# Tuning a nanobody against UPF0102 protein C8D85_0740

Our target is UPF0102 protein C8D85_0740, from Gammaproteobacteria.

Here is its sequence: MLRKVISPTKKQSDGAKAERLAEQFLVQQGYQVIDRNVHCRAGELDLIMRSPCRQSIVFIEVRYRASKARGSASETITRQKFQRCLKSAEFWLMKHNLQQSQYQIDVIAIDGELSQSNIHWLQAVQV

And here is our starting nanobody, numbered sequentially along the chain: QVQLQESGGGLVQPGGSLRLSCAASGFTFSSFAMSWVRQAPEKGLEWVSTIFMSGVLSYYKDSVKGRFTVSRDNAKNTLYLQMNSLKPEDAAQYYCARVIRFDIDTGSVDFDLRGQGTQVTVSS

Predicted structure:
Amino acid sequence: MLRKVISPTKKQSDGAKAERLAEQFLVQQGYQVIDRNVHCRAGELDLIMRSPCRQSIVFIEVRYRASKARGSASETITRQKFQRCLKSAEFWLMKHNLQQSQYQIDVIAIDGELSQSNIHWLQAVQV
Amino acid sequence: QVQLQESGGGLVQPGGSLRLSCAASGFTFSSFAMSWVRQAPEKGLEWVSTIFMSGVLSYYKDSVKGRFTVSRDNAKNTLYLQMNSLKPEDAAQYYCARVIRFDIDTGSVDFDLRGQGTQVTVSS
């Protein structure tokens, strides 16, 4: 009897699929992945990318809504959510001795189907 | 010319308050974490507080938590320290410092620039 152990494929949530779609989109724009799904003492970071032109560090918050019944993912993020992102980003920068780097927070919002045509890219968000 | 200039020190009674300011010039202030450090007579430099680049994240020495509040105004290139409920042990020369490394777990700070300091005296 041949018993083959095949590691179960990890189920991917719509959130994880949205993050990979956002990453692929940004790579096509010339961005380079620095890190993904970072969990630190100050919070969580979805994607960390390096921009192609200015070599800025870009912290990407990925938002996805399959239905618009309760508003769209492209809405401006709340002050509280932005502050959490900023805290996590600055904690990460300090830990990696990159505190003097140019950086910004971007939002990739996806509404409806998970496709690049549904991406709304909000650069250098401030609230 | 790169410099930091502290002000706002003075004489205060125990339980009193002071607000220190630190004016930065000659560099991109918002790109740096900043610290307050202090030195009492015949003692080494003691870390007091650190505030990160945008001002949303800050850390304090345990003995000053709840009494001191660090803040910054990046549009004015100014660092602040609000000191309330001052105690005699808070008496020191206070310096603002431009941080190059900060260890959140230990409170160890490395800096490459500081000002001349401002004196805080606490006496009855």
């Amino acid at each position: 009897m041949l018993r083959k152990v095949i590691s179960p494929t990890k189920k991917q949530s719509d959130g994880a699929k949205a993050e990979r779609l956002a990453e692929q989109f940004l790579v096509q724009q010339g961005y380079q992945v620095i890190d993904r799904n970072v969990h630190c003492r100050a919070g969580e970071l979805d994607l960390i990318m390096r921009s192609p032109c200015r070599q800025s560090i870009v912290f990407i918050e990925v938002r996805y809504r399959a239905s618009k019944a309760r508003g769209s993912a492209s809405e401006t993020i709340t002050r509280q959510k932005f502050q959490r992102c900023l805290k996590s980003a600055e904690f990460w920068l300090m830990k990696h001795n990159l505190q003097q780097s140019q950086y910004q927070i971007d939002v990739i919002a996806i509404d409806g189907e998970l496709s690049q045509s549904n991406i709304h890219w909000l650069q250098a968000v401030q609230v | 010319q790169v410099q930091l200039q502290e002000s706002g020190g003075g004489l205060v009674q125990p339980g009193g308050s002071l607000r220190l300011s630190c004016a930065a010039s000659g560099f991109t202030f918002s790109s740096f974490a900043m610290s307050w450090v202090r030195q009492a007579p015949e003692k080494g430099l003691e870390w007091v507080s650190t505030i990160f680049m945008s001002g949303v994240l800050s850390y304090y020495k345990d003995s000053v938590k709840g009494r001191f509040t660090v803040s910054r105004d990046n549009a004015k290139n100014t660092l602040y320290l609000q000191m309330n409920s001052l105690k005699p042990e808070d008496a020191a020369q206070y310096y603002c410092a431009r941080v190059i490394r900060f260890d959140i777990d230990t409170g160890s700070v490395d800096f490459d620039l500081r000002g001349q300091g401002t004196q805080v005296t606490v006496s009855s």

All structures and outcomes are computed rather than measured, so real binding may differ.

## 1. T106→G

We begin in the binder's CDR3, where T106 has no lasting contact with the target. On this prediction, T106→G would make binding stronger, so it enters the parent sequence, our best design so far.

Glycine finds no steady partner either. Elsewhere, binder Y59 settles against target R41, while binder I100 loses a backbone hydrogen bond to target Q99. Perhaps a more flexible loop helps indirectly.

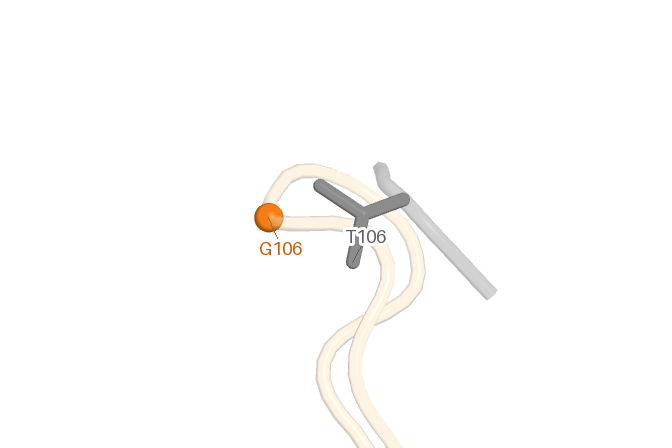
T106→G, with the old binder laid onto the new pose: old is gray, new is orange, and target residues, otherwise blue, are too distant to draw. Dashes in these pictures mark polar contacts in a single prediction; a bond that most other predictions lack is treated as absent in the text.

## 2. F102→W

Binder F102, also in CDR3, rests on target M94. We evaluate F102→W, and this binder is predicted to bind more weakly than the parent sequence, which we keep.

Tryptophan only grazes M94, and binder Y59 leaves target R41 and F91. The larger ring may fit awkwardly in these surroundings.

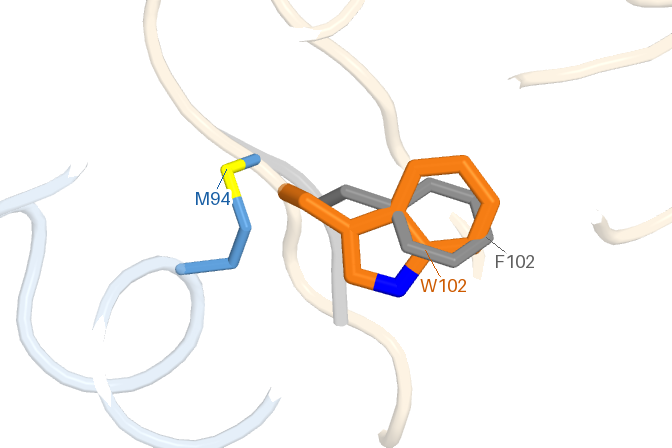
F102→W beside target M94.

## 3. F52→S + D105→Y

Binder F52, in CDR2, lies against the target's helical E90, F91 and M94, while binder D105 forms a salt bridge with target R41. With F52→S + D105→Y in place, the modelled binder falls far short of the parent sequence.

No reliable bound arrangement emerges. Losing the ring or the charge pair could each be responsible.

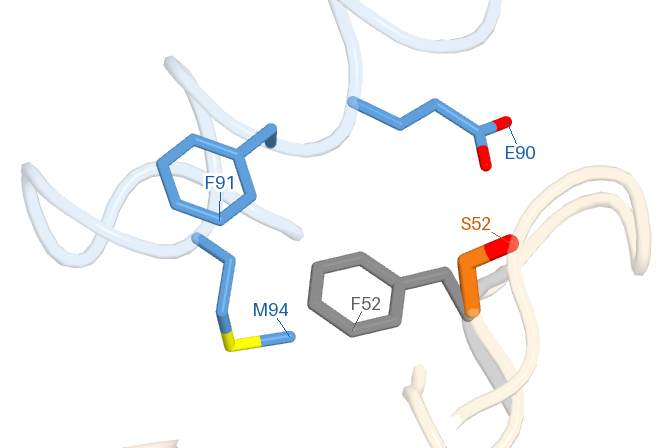
F52→S laid onto the earlier pose, with target E90, F91 and M94.

## 4. L57→F + G107→D

In the binder, CDR2's L57 leans on target F91, and CDR3's G107 has no regular partner. So here's the deal with the L57→F + G107→D variant: it is expected to bind much worse.

Its placement is uncertain. Phenylalanine might crowd the helix, or aspartate might restrict the loop, but we cannot separate the two.

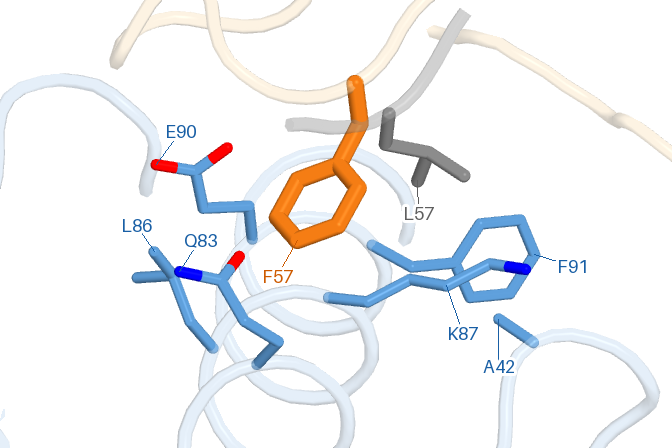
L57→F among target A42, K87, E90 and F91.

## 5. S54→N + Y59→R

Both mutations sit in CDR2. Binder S54 hydrogen-bonds to target E90 through backbone and side chain, and binder Y59 lies against target R41 and F91. On this prediction, S54→N + Y59→R would make binding far weaker.

There is no dependable complex to inspect. Asparagine may spoil serine's close fit, and arginine may be repelled by R41.

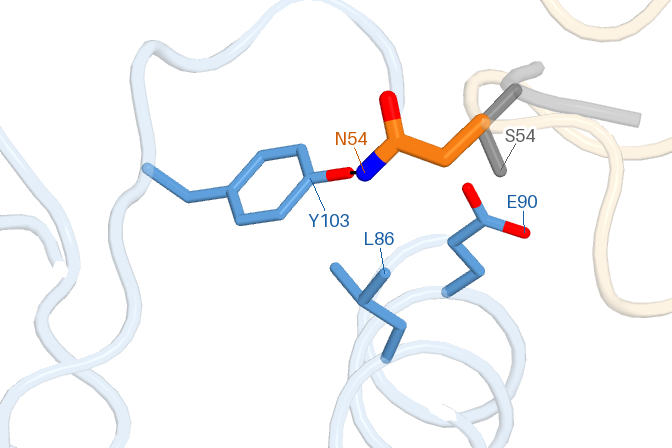
S54→N with target L86, E90 and Y103.

## 6. I104→K

Back in CDR3, binder I104 nestles against target R41 and F91. We evaluate I104→K, and its computed binding is weaker than that of the parent sequence.

Lysine puts a positive charge near R41, and binder Y59 loses its contact with that arginine. We have probably traded useful nonpolar packing for repulsion.

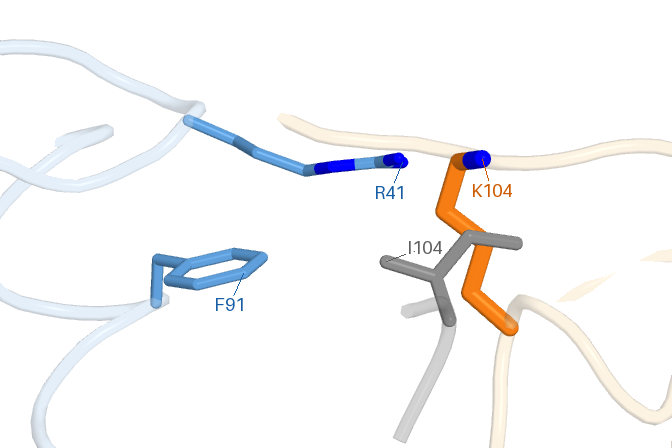
I104→K beside target R41 and F91.

## 7. F32→Y

Now to CDR1, where binder F32 sits against Q100 in a target loop. With F32→Y in place, predicted binding roughly matches the parent sequence, so phenylalanine stays.

Tyrosine keeps the packing and adds a hydrogen bond to Q100. That bond may simply replace one made with water, for little net gain.

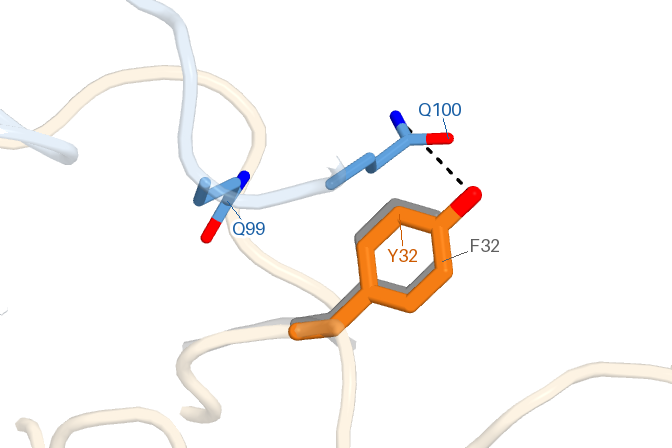
F32→Y with target Q99 and Q100.

## 8. L57→V

This trial shortens binder L57, the neighbor of target F91. Here's the deal with L57→V: it is predicted to bind much worse.

The binder cannot be placed with confidence, so no new contacts explain the drop. Valine branches right beside the backbone, which might disturb the shape of CDR2.

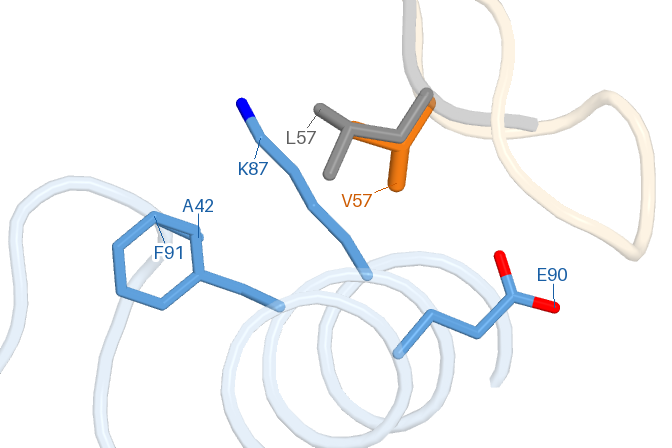
L57→V among target A42, K87, E90 and F91.

## 9. S54→Y + I100→N

Binder S54 hydrogen-bonds to target E90, while binder I100, in CDR3, just brushes target N97 and Q99. On this prediction, S54→Y + I100→N would weaken binding sharply.

No convincing binding geometry appears. As in trial 5, a larger residue may not fit at 54, though both trials carry a second mutation.

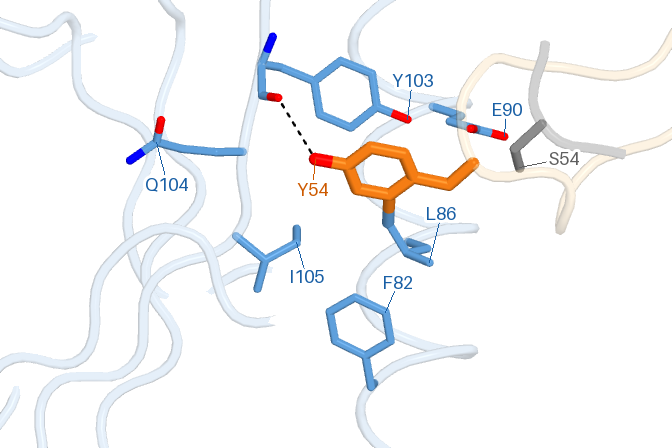
S54→Y near target F82, L86, E90 and Y103.

## 10. L57→G + I100→V

Here two binder residues shrink: L57, against target F91, and I100, at the fringe of target N97 and Q99. We evaluate L57→G + I100→V, and this binder is predicted to bind more strongly than the parent sequence. Both mutations carry forward.

Glycine skims target K87, and valine keeps isoleucine's faint contacts. Binder A33 and M53 now meet target M94, while binder Y59 leaves target R41. Glycine may let CDR2 settle in a way valine at 57 cannot, but neither mutation earns the credit alone.

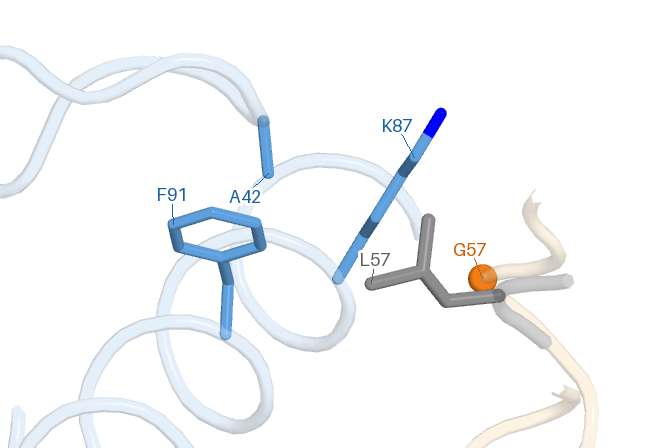
L57→G with target A42, K87 and F91.

## 11. A33→F

Binder A33, in CDR1, touches target M94 and makes a backbone hydrogen bond to target Q99. With A33→F in place, the modelled binder underperforms the parent sequence, which stands.

The ring reaches target E90, M94 and Q99, and CDR2 gains some contacts. However, binder F52 and M53 come off M94, and binder positions 33 and 99 lose their backbone bonds to target Q99. The added bulk seems to displace more than it contributes here.

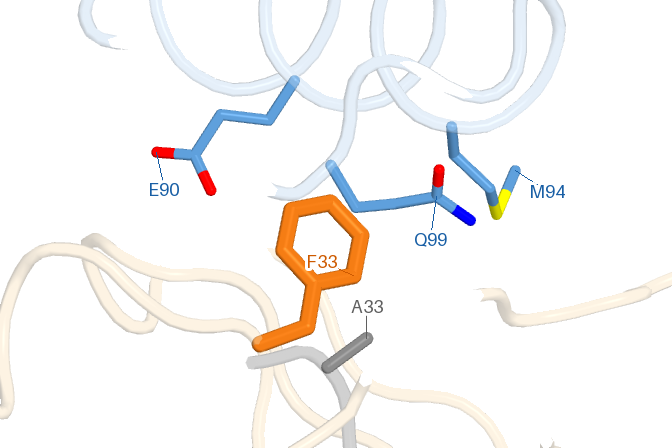
A33→F beside target E90, M94 and Q99.

## 12. M53→R + F102→D

Binder M53, in CDR2, lies among target E90, L93, M94 and Q99, while binder F102 now scarcely reaches M94. So here's the deal with M53→R + F102→D: expected binding is far worse.

Arginine contacts target E90 and Y103 and hydrogen-bonds to the backbone of target Q99 and S101. Aspartate sits on M94, and binder Y59 loses target F91. Burying charges on this partly oily surface probably costs more than the new bonds repay.

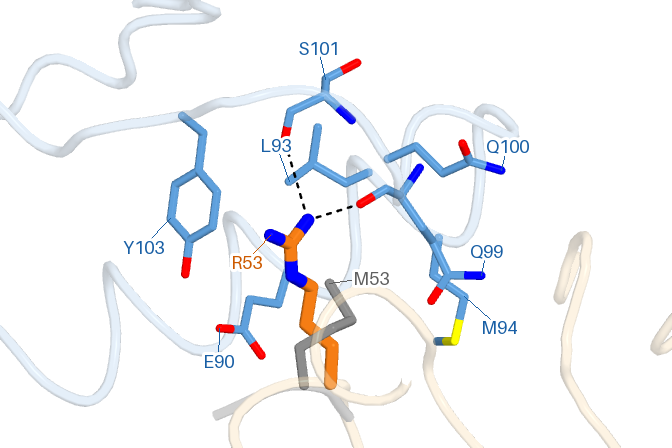
M53→R among target E90, M94, Q99, S101 and Y103.

## 13. F52→R + G57→D

In CDR2, binder F52 covers target E90, F91 and M94, and binder G57 lightly touches target K87. On this prediction, F52→R + G57→D would make binding much weaker.

Although E90 and K87 offer opposite charges, no trustworthy complex results. Losing the ring, as in trial 3, is one plausible cause, and losing glycine's flexibility is another.

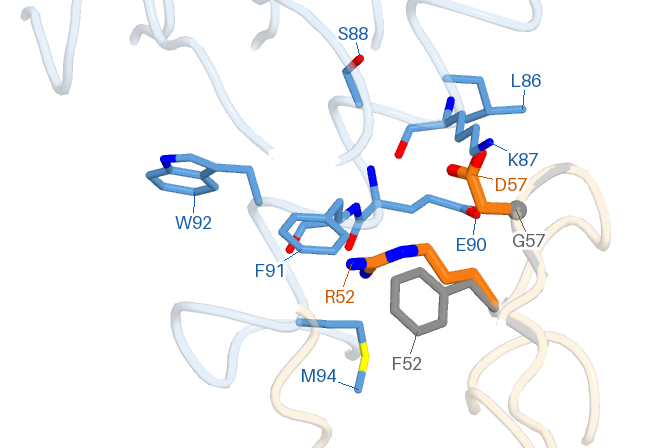
F52→R + G57→D laid onto the earlier pose, with target K87, E90, F91 and M94.

## 14. S31→I + V99→L

Binder S31, in CDR1, grazes target Q99 and Q100, and binder V99, in CDR3, makes a backbone hydrogen bond to target Q99. We evaluate S31→I + V99→L, and computed binding is far weaker than for the parent sequence.

Isoleucine rests on Q100. Backbone bonds to target Q99 vanish at binder positions 33 and 99, and one appears at binder V100. The larger side chains may push this pairing out of register.

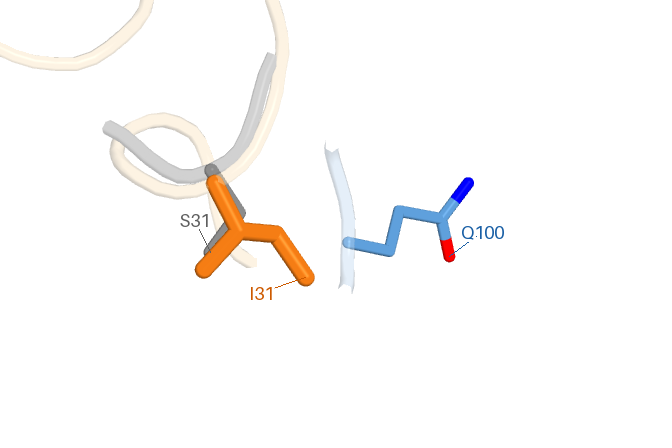
S31→I beside target Q100.

## 15. F32→M + Y59→Q

Two binder rings change here: F32, against target Q100, and Y59, against target F91. With F32→M + Y59→Q in place, the binder is predicted to trail the parent sequence by a wide margin.

Methionine still meets Q100, but glutamine only skims target R41 and F91. Broad aromatic surfaces may matter at either position or both.

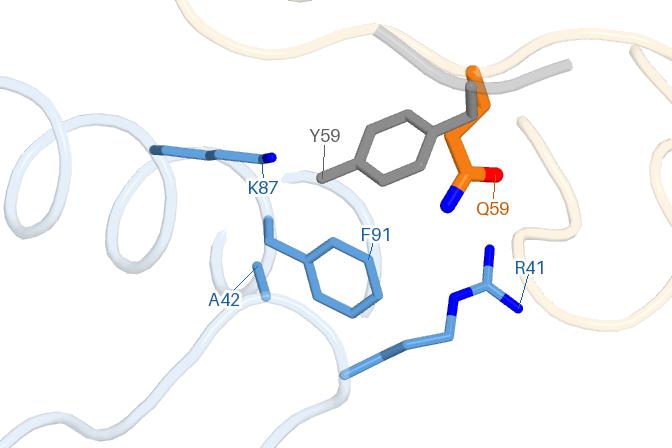
Y59→Q with target R41, A42, K87 and F91.

## 16. A33→F + F102→W

We return to binder A33, which touches target M94 and bonds to target Q99, and binder F102, at the edge of M94. Here's the deal with A33→F + F102→W: it is predicted to bind better, and it becomes the parent sequence.

F33 lies against target E90 and M94 and keeps its backbone bond to Q99, while W102 covers target F91 and M94. Binder F52 and Y59 engage target K87, and binder M53 gains a backbone bond to E90. In exchange, F52 and M53 leave M94, and Y59 leaves F91.

Each mutation loses on its own, although F102→W is tried alone only in an earlier parent sequence. Tryptophan may make up for the packing that F33 displaces.

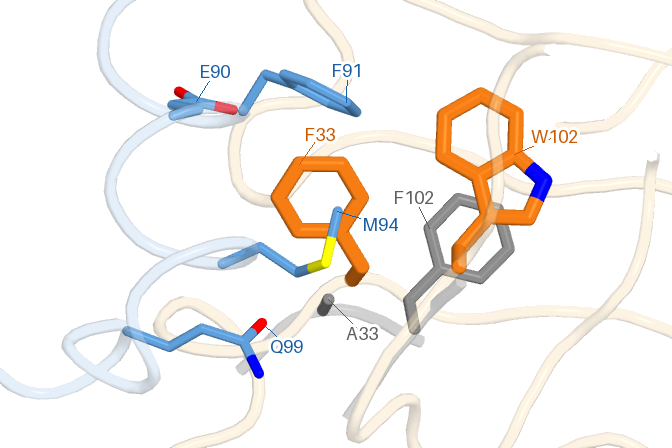
A33→F + F102→W with target E90, F91, M94 and Q99.

## What this target wants

The best design carries A33→F + L57→G + I100→V + F102→W + T106→G. It is predicted to bind far better than the start, with moderate confidence in the modelled interface.

Here is its sequence: QVQLQESGGGLVQPGGSLRLSCAASGFTFSSFFMSWVRQAPEKGLEWVSTIFMSGVGSYYKDSVKGRFTVSRDNAKNTLYLQMNSLKPEDAAQYYCARVVRWDIDGGSVDFDLRGQGTQVTVSS

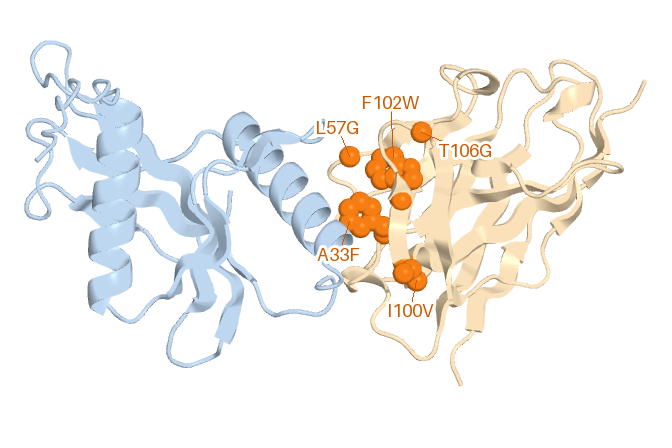
The whole final complex, with the target pale blue, the binder pale orange and the changed side chains as orange spheres.

The predictions favor aromatic cover for the target helix around K87, E90, F91 and M94. Binder F52 and Y59 provide some of it, and F33 and W102 add more as a pair. Alongside them, the favored binder keeps nonpolar M53 and V56, and a small S54 that hydrogen-bonds to target E90.

At target R41, the predictions favor a hydrophobic residue at binder 104, and probably an acid at 105. At target Q99 and Q100, they favor backbone bonds from binder 33 and 99, with either phenylalanine or tyrosine at 32. Binder R101 adds a hydrogen bond to the backbone of target K95. Glycine suits binder 106, and also 57 when accompanied by V100.

In the binder, they argue against lysine at 104 and valine at 57. More tentatively, because these mutations come in pairs, they discourage new charges facing the helix, removing the rings at 32, 52 or 59, and enlarging 31, 54 or 99.